Scientist: The target is a WYL domain-containing protein from Nocardioides: MGQPAAKVVRRLTRAHEKDRAVRLRLGGRRRPTWGYVLALTDSWVVVHVLTDGYFLDEVTLVRLQDVERVDKDPAPDFTRRVVDGLGVPVATLDAAPGATLGLLLRSLADRGRLVLLHQRVAPDYLHVEVGIILAVGKKHLKFHAVKGDGRWWPTWGRRQLARIERVSVGGRYLAALERFGDPPPAHDTGS

The starting design is a 64-residue minibinder: MSEEKESLGDAFWEIALKFRKENKLSAKEFKTFIDIAAEKKYELYDKYTNEELLKMAIEELKKL

Predicted structure:
């Protein structure tokens, strides 16, 4: 049951090849994720998200197995025309089919930038948190979390890669927290 | 840097899920429980263990 549906993969591949926005229906969510496919690996799709008004926002990594349906953008040429006219370029990403979450994260986020994590703690419970990824290991990442009011936890901790279903980088929410939250804590790099 | 100062890591979640099962918390109640527990941990991490903080959080949840 961990294999994504062939129809989902086929539709995402075609949309990526044609530079057309898609709408992703994700399990347990009422609103689709709308945006441009930047990369498609064996396990992940990377989407540059569009908000209402055709504004490009964050880049989000989503596990393919969580995509229930892919709908076409109803007016793809018009959507692209407006997006291009608004002057923010759609991001690009080269990723091998076998790229891991760690490799994708290193490609998408400079060190010290905030990311948003969606972690599946229980079948019916998703925990969402924001922070800085300090390192990505084989089974865990080192993560220093910041609260929604800009206050940093006192130290970093480990997060299981297997629990991570979605990661977002960039976008207006994270930019606001970076700009107006407390300064990031210093991390000792010497030993 | 001890696990006690870590934000919501594996040890925290293991105990939180145990409390969820023991108290039969719904998904909504569990979210509220975790919100309470996280704020207590942030404020009191240096004074209490994860289990003590989660016990305080369950008591506070029951008052709601």
């Amino acid at each position: 049951m961990g294999q994504p549906a062939a129809k989902v993969v086929r539709r995402l591949t075609r949309a990526h090849e044609k530079d057309r926005a898609v709408r992703l229906r994700l399990g347990g969510r009422r609103r689709p994720t709308w945006g441009y496919v930047l990369a498609l690996t064996d396990s992940w799709v990377v989407v540059h998200v569009l908000t209402d008004g055709y504004f490009l926002d964050e880049v989000t990594l989503v596990r393919l197995q969580d995509v229930e349906r892919v709908d076409k953008d109803p007016a793809p040429d018009f959507t692209r025309r407006v997006v291009d006219g608004l002057g923010v370029p759609v991001a690009t990403l080269d990723a091998a089919p076998g790229a891991t979450l760690g490799l994708l994260l290193r490609s998408l986020a400079d060190r010290g930038r905030l990311v948003l994590l969606h972690q599946r703690v229980a079948p019916d419970y998703l925990h969402v948190e924001v922070g800085i990824i300090l390192a990505v290991g084989k089974k865990h990442l080192k993560f220093h979390a910041v609260k929604g009011d800009g206050r940093w936890w006192p130290t970093w901790g480990r997060r299981q890669l297997a629990r991570i279903e979605r990661v977002s980088v960039g976008g207006r929410y994270l930019a606001a927290l970076e700009r107006f939250g407390d300064p990031p804590p210093a991390h000792d790099t010497g030993s | 840097m001890s696990e006690e100062k870590e934000s919501l890591g594996d040890a925290f979640w293991e105990i939180a899920l145990k409390f969820r099962k023991e108290n039969k918390l719904s998904a909504k109640e569990f979210k509220t429980f975790i919100d309470i527990a996280a704020e207590k941990k942030y404020e009191l991490y240096d004074k209490y263990t994860n289990e003590e903080l989660l016990k305080m959080a369950i008591e506070e949840l029951k008052k709601l």

Where do they meet?

Colleague: The binder's N-terminal loop and first two helices face target strands and loops bearing aromatic residues, including Tyr125 and Trp153, and several arginines. Every residue numbered above 100 is the target's, and the others are the binder's. All structures and binding outcomes here are computer predictions, not measurements.

Scientist: What about p.Glu6Thr with p.Trp13Glu? Glu6 pairs with Arg159, and Trp13 rests against Val121, Tyr125 and His127.

Colleague: That variant is predicted to bind far worse. Thr6 loses the salt bridge, while Glu13 reaches His127 and Arg163 but leaves Tyr125. Polar contacts probably substitute poorly for a broad ring, though either edit could be responsible.

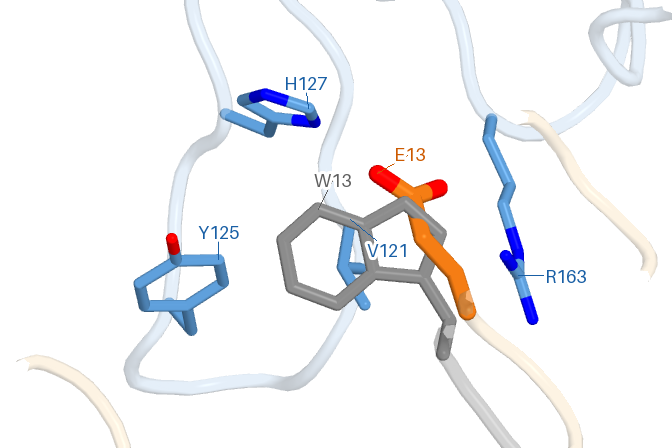
The p.Trp13Glu edit with Val121, Tyr125, His127 and Arg163, showing the old side chain gray, the new one orange and target residues blue. Throughout, dashed lines are the polar contacts of just the one model drawn; the description keeps to bonds found in a majority of the models.

Scientist: And p.Phe30Tyr with p.Tyr42His? Phe30 touches Tyr125, while Tyr42 meets Lys147, Arg151 and Trp153 and hydrogen-bonds to Trp152's backbone.

Colleague: The pair is computed to be strongly unfavorable. Both rings keep their packing partners, but the shorter His42 lacks the hydrogen bond, and Glu6 loses its polar contacts. Those losses may contribute.

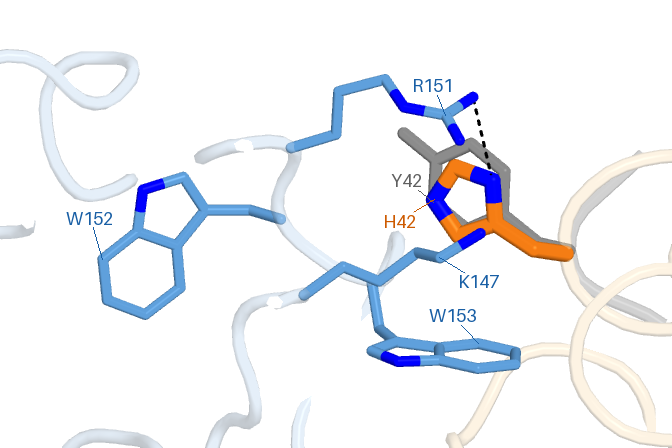
The p.Tyr42His edit with Lys147, Arg151, Trp152 and Trp153.

Scientist: Loop residue Ser7 touches Trp153 and hydrogen-bonds to Arg159. What does p.Ser7Arg do?

Colleague: It is predicted to be very harmful. Arg7 gains a salt bridge with Glu129 but loses the bond to Arg159. A long, positive side chain probably sits poorly beside that arginine.

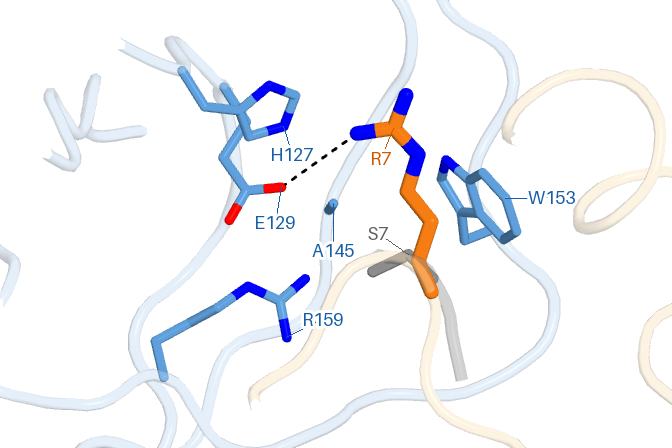
The p.Ser7Arg edit with Glu129, Trp153 and Arg159.

Scientist: How about p.Ile34Phe with p.Lys41Tyr? Ile34 grazes Tyr125, and Lys41 lies along Trp153.

Colleague: Expect a much weaker binder. Phe34 meets His127, Tyr41 shifts to Pro154 and Thr155, and Glu6 and Ser7 lose contacts. The added bulk may displace the binder's loop.

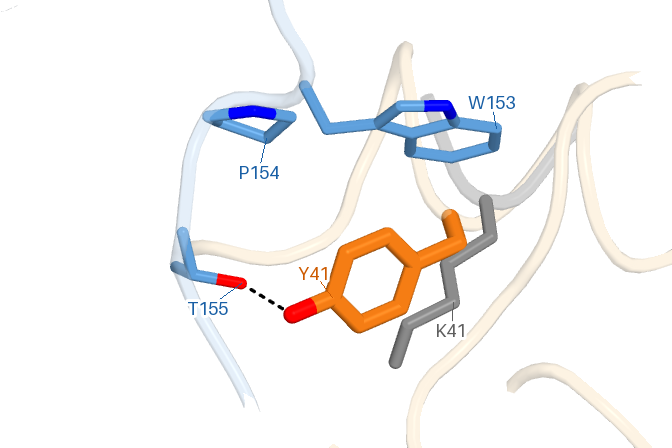
The p.Lys41Tyr edit with Trp153, Pro154 and Thr155.

Scientist: Back at Ser7, beside Trp153 and Arg159, what about p.Ser7Asp?

Colleague: It is predicted to bind better and becomes the parent sequence. Asp7 forms a salt bridge with Arg159, nestles against Trp153 and Trp156, and hydrogen-bonds along Thr155 to Gly157. Glu6 switches its salt bridge to Arg158. A short acid seems to suit this basic patch and help seat the loop.

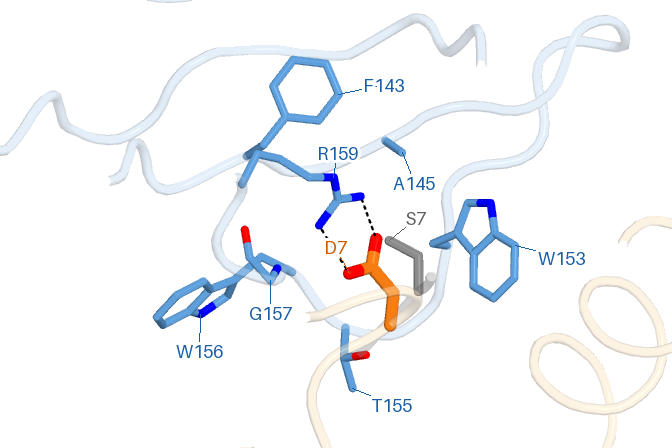
The p.Ser7Asp edit with Trp153, Thr155, Trp156, Gly157 and Arg159.

Scientist: What of p.Lys5Asn with p.Leu54Lys? Lys5's backbone bonds to Thr155, and Leu54, in the third helix, has no lasting target contact.

Colleague: Together they are computed to be highly unfavorable. Asn5 keeps its bond and Lys54 stays clear of the target, although Asp7 loses its backbone bond to Trp156. Contacts explain little here; a charge replacing leucine might disturb the binder's fold.

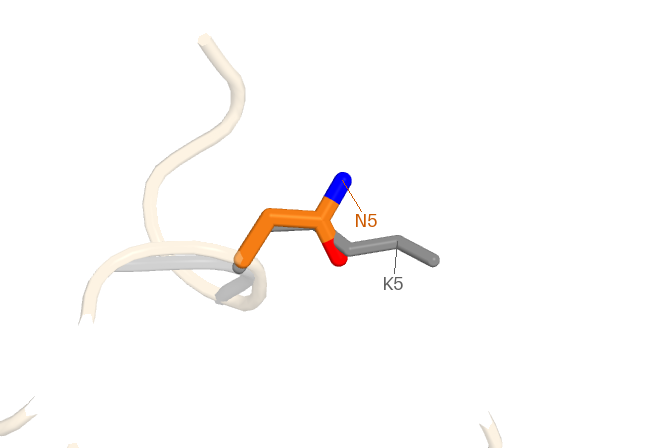
The p.Lys5Asn edit, with no target residue near enough to draw.

Scientist: And p.Asp7Val with p.Tyr45Leu? Asp7 pairs with Arg159, and Tyr45 covers Pro154 and Thr155.

Colleague: This variant is predicted to bind worse. Val7 retains backbone bonding but no salt bridge, and Leu45 reaches only Pro154. Reduced coverage of that target loop may matter, but the edits can't be separated.

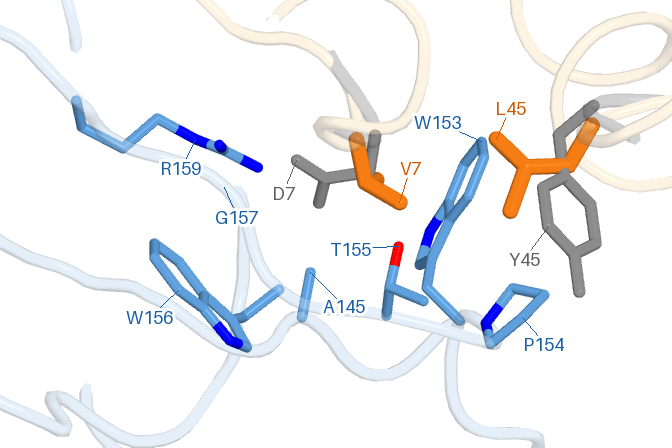
The p.Asp7Val and p.Tyr45Leu edits with Trp153, Pro154, Thr155 and Arg159.

Scientist: Glu14 makes no persistent target contact. How does p.Glu14Asp fare?

Colleague: It is predicted to be harmless, with no gain either. Asp14 only brushes Arg163, so the position appears peripheral.

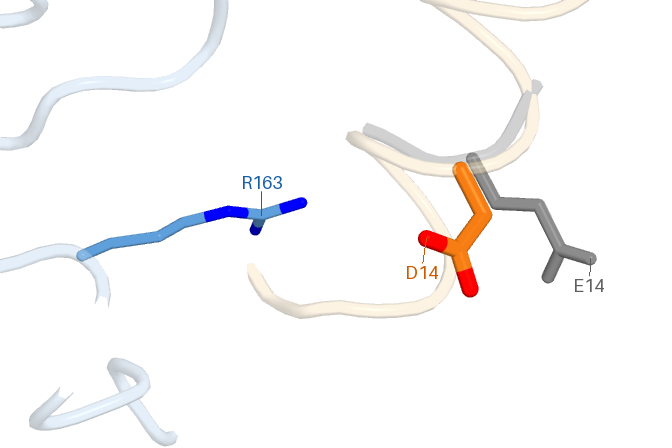
The p.Glu14Asp edit with Arg163.

Scientist: What about p.Glu39Asp with p.Glu43Asp? Glu39 forms a salt bridge with Lys147, and Glu43 skims Arg151.

Colleague: The pair is computed to be neutral. The shorter Asp39 scarcely reaches Lys147, and Asp43 loses touch, suggesting that these contacts contribute little.

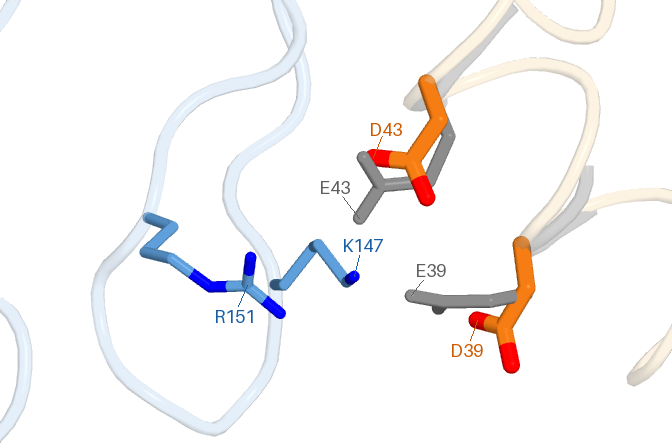
The p.Glu39Asp and p.Glu43Asp edits with Lys147 and Arg151.

Scientist: And p.Asp7Tyr with p.Ala27His? Asp7 engages Arg159 and the Trp153 loop, while Ala27 grazes Asp124.

Colleague: Predicted binding is about the same. Tyr7 gives up the salt bridge but lies against Ala145 and Trp153 and keeps backbone bonds, while His27 meets Tyr125. New packing may offset the lost charge pair.

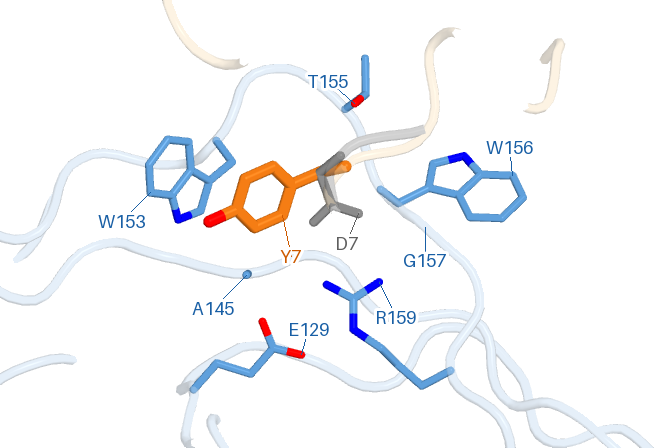
The p.Asp7Tyr edit with Ala145, Trp153, Trp156 and Arg159.

Scientist: Suppose p.Lys5Asn accompanies p.Asp7Pro, changing the residues bonded to Thr155 and Arg159?

Colleague: That is expected to be an equally strong binder, roughly. Asn5 hardly touches Thr155, but Pro7 fits against Trp153, Thr155 and Trp156, and its backbone bonds to Arg159. An acid is apparently not essential there. Tolerance of Asn5 also casts suspicion on p.Leu54Lys earlier, without proving it.

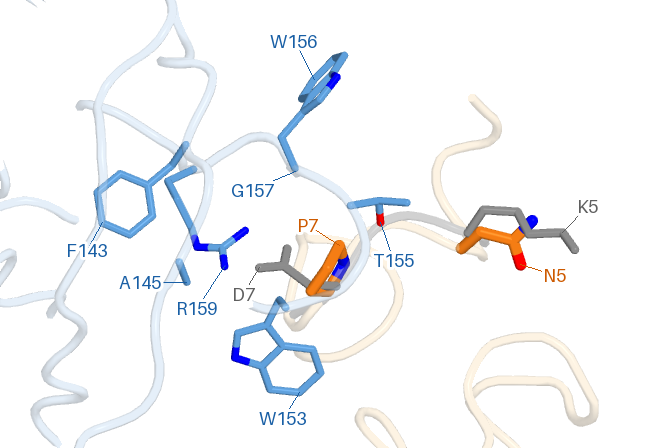
The p.Asp7Pro and p.Lys5Asn edits with Trp153, Thr155, Trp156 and Arg159.

Scientist: Ala27 just reaches Asp124. What does p.Ala27Val do?

Colleague: It is computed to make little difference. Val27 contacts Asp124 more fully while Ile34 loses Tyr125, possibly an even trade.

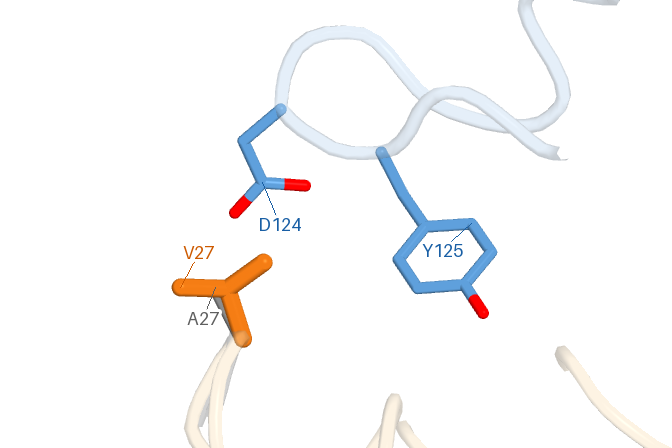
The p.Ala27Val edit with Asp124 and Tyr125.

Scientist: How about p.Ile34Tyr with p.Tyr45Thr? In the parent sequence, Ile34 leans on Tyr125, and Tyr45 on Pro154 and Thr155.

Colleague: The combination is predicted to bind much worse. Tyr34 moves to His127, as Phe34 does, and Thr45 loses contact. Crowding at 34, lost coverage at 45, or both could explain it.

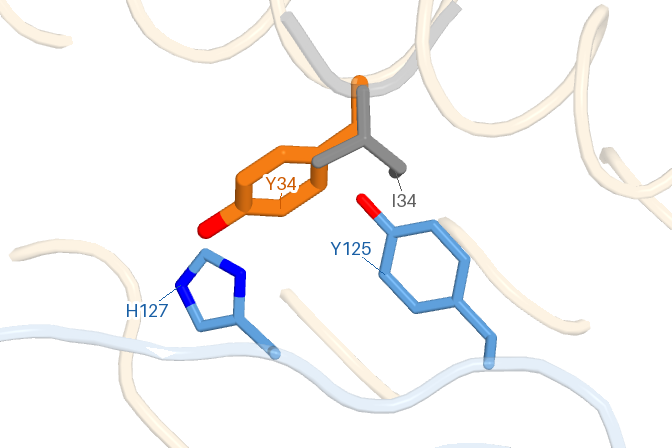
The p.Ile34Tyr edit with Tyr125 and His127.

Scientist: And the charge reversals p.Lys31Glu and p.Glu43Lys? Lys31 lies against Tyr125, and Glu43 brushes Arg151.

Colleague: They are predicted to be harmless, leaving the parent sequence in place. Glu31 still touches Tyr125, probably through its carbon chain, and Lys43 makes no lasting contact. Charge seems unimportant at either position.

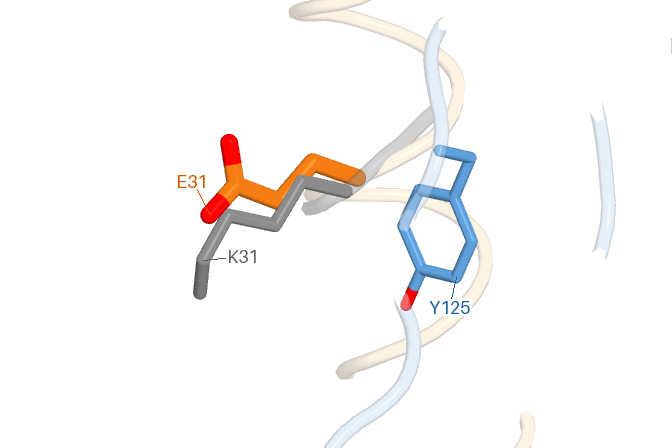
The p.Lys31Glu edit with Tyr125.

Scientist: What about p.Asp10Pro with p.Ala38Lys? Asp10 hydrogen-bonds to His140 and Gln160 and pairs with Arg163, while Ala38 touches Trp153.

Colleague: This variant is expected to be a stronger binder and becomes the parent sequence. Pro10 trades those polar bonds for packing against Arg158 and Gln160. Lys38 stretches along Trp153 and hydrogen-bonds to His127. Proline may steady the start of the first helix, and lysine may fill a gap, but neither can be credited alone.

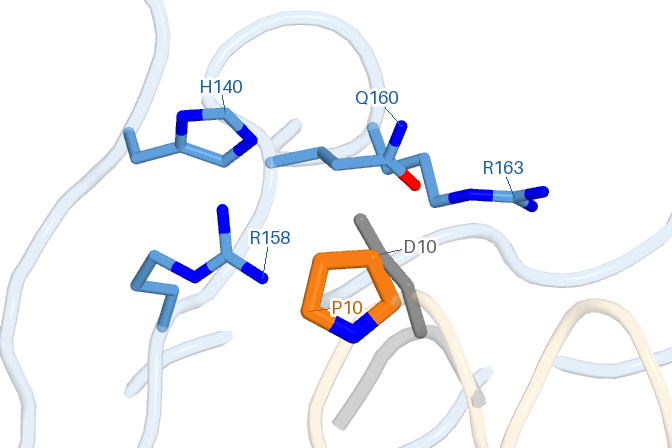
The p.Asp10Pro edit with His140, Arg158, Gln160 and Arg163.

Scientist: Gly9 lightly touches Arg158 and Arg159. What happens with p.Gly9Trp?

Colleague: It is computed to be very unfavorable. Trp9 contacts Trp153, Gly157 and Arg159, but Met1 loses Thr155 and Trp156, and Glu3 loses Arg158. The large ring probably dislodges the N-terminal loop, which may also need glycine's flexibility.

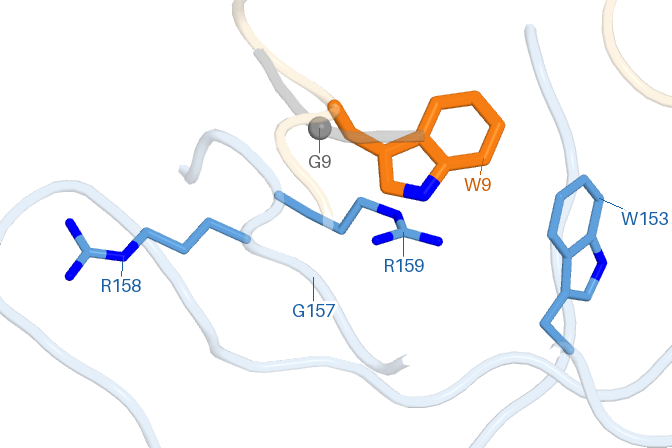
The p.Gly9Trp edit with Trp153, Gly157, Arg158 and Arg159.

Scientist: Which design comes out best overall?

Colleague: The one carrying p.Ser7Asp, p.Asp10Pro and p.Ala38Lys: MSEEKEDLGPAFWEIALKFRKENKLSAKEFKTFIDIAKEKKYELYDKYTNEELLKMAIEELKKL

It is predicted to bind far better than the starting design, with a confidently modelled interface.

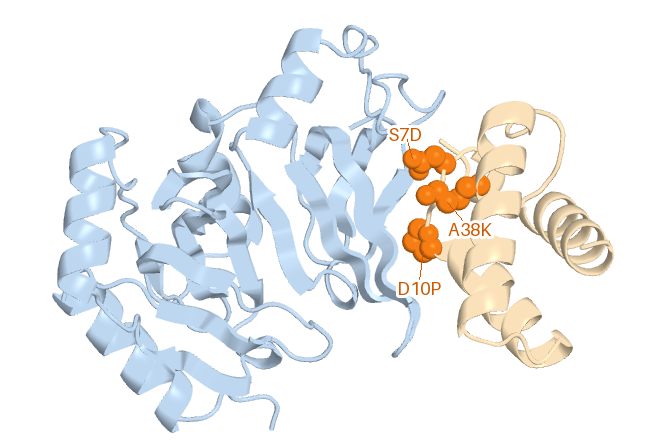
The whole final complex, with the target pale blue, the binder pale orange and side chains differing from the start as orange spheres.

Scientist: So what does this target want from a binder?

Colleague: The predictions favor a loop lying closely along the target's Thr155 to Arg159, with Asp at binder position 7 and Gly at 9. Tyr or Pro at 7 is tolerated in the combinations seen. They also favor Pro10 together with Lys38, whose long side chain spans His127 and Trp153.

On the helices and adjoining loop, they support keeping Trp13, Phe30 and Ile34 around Tyr125, and Lys41, Tyr42 and Tyr45 around Trp153 and Pro154, although that evidence comes from paired edits. Positions 14, 27, 31, 39 and 43 look permissive. Avoid Arg at 7 and Trp at 9, and be wary of aromatic rings at 34 or a charge replacing Leu54.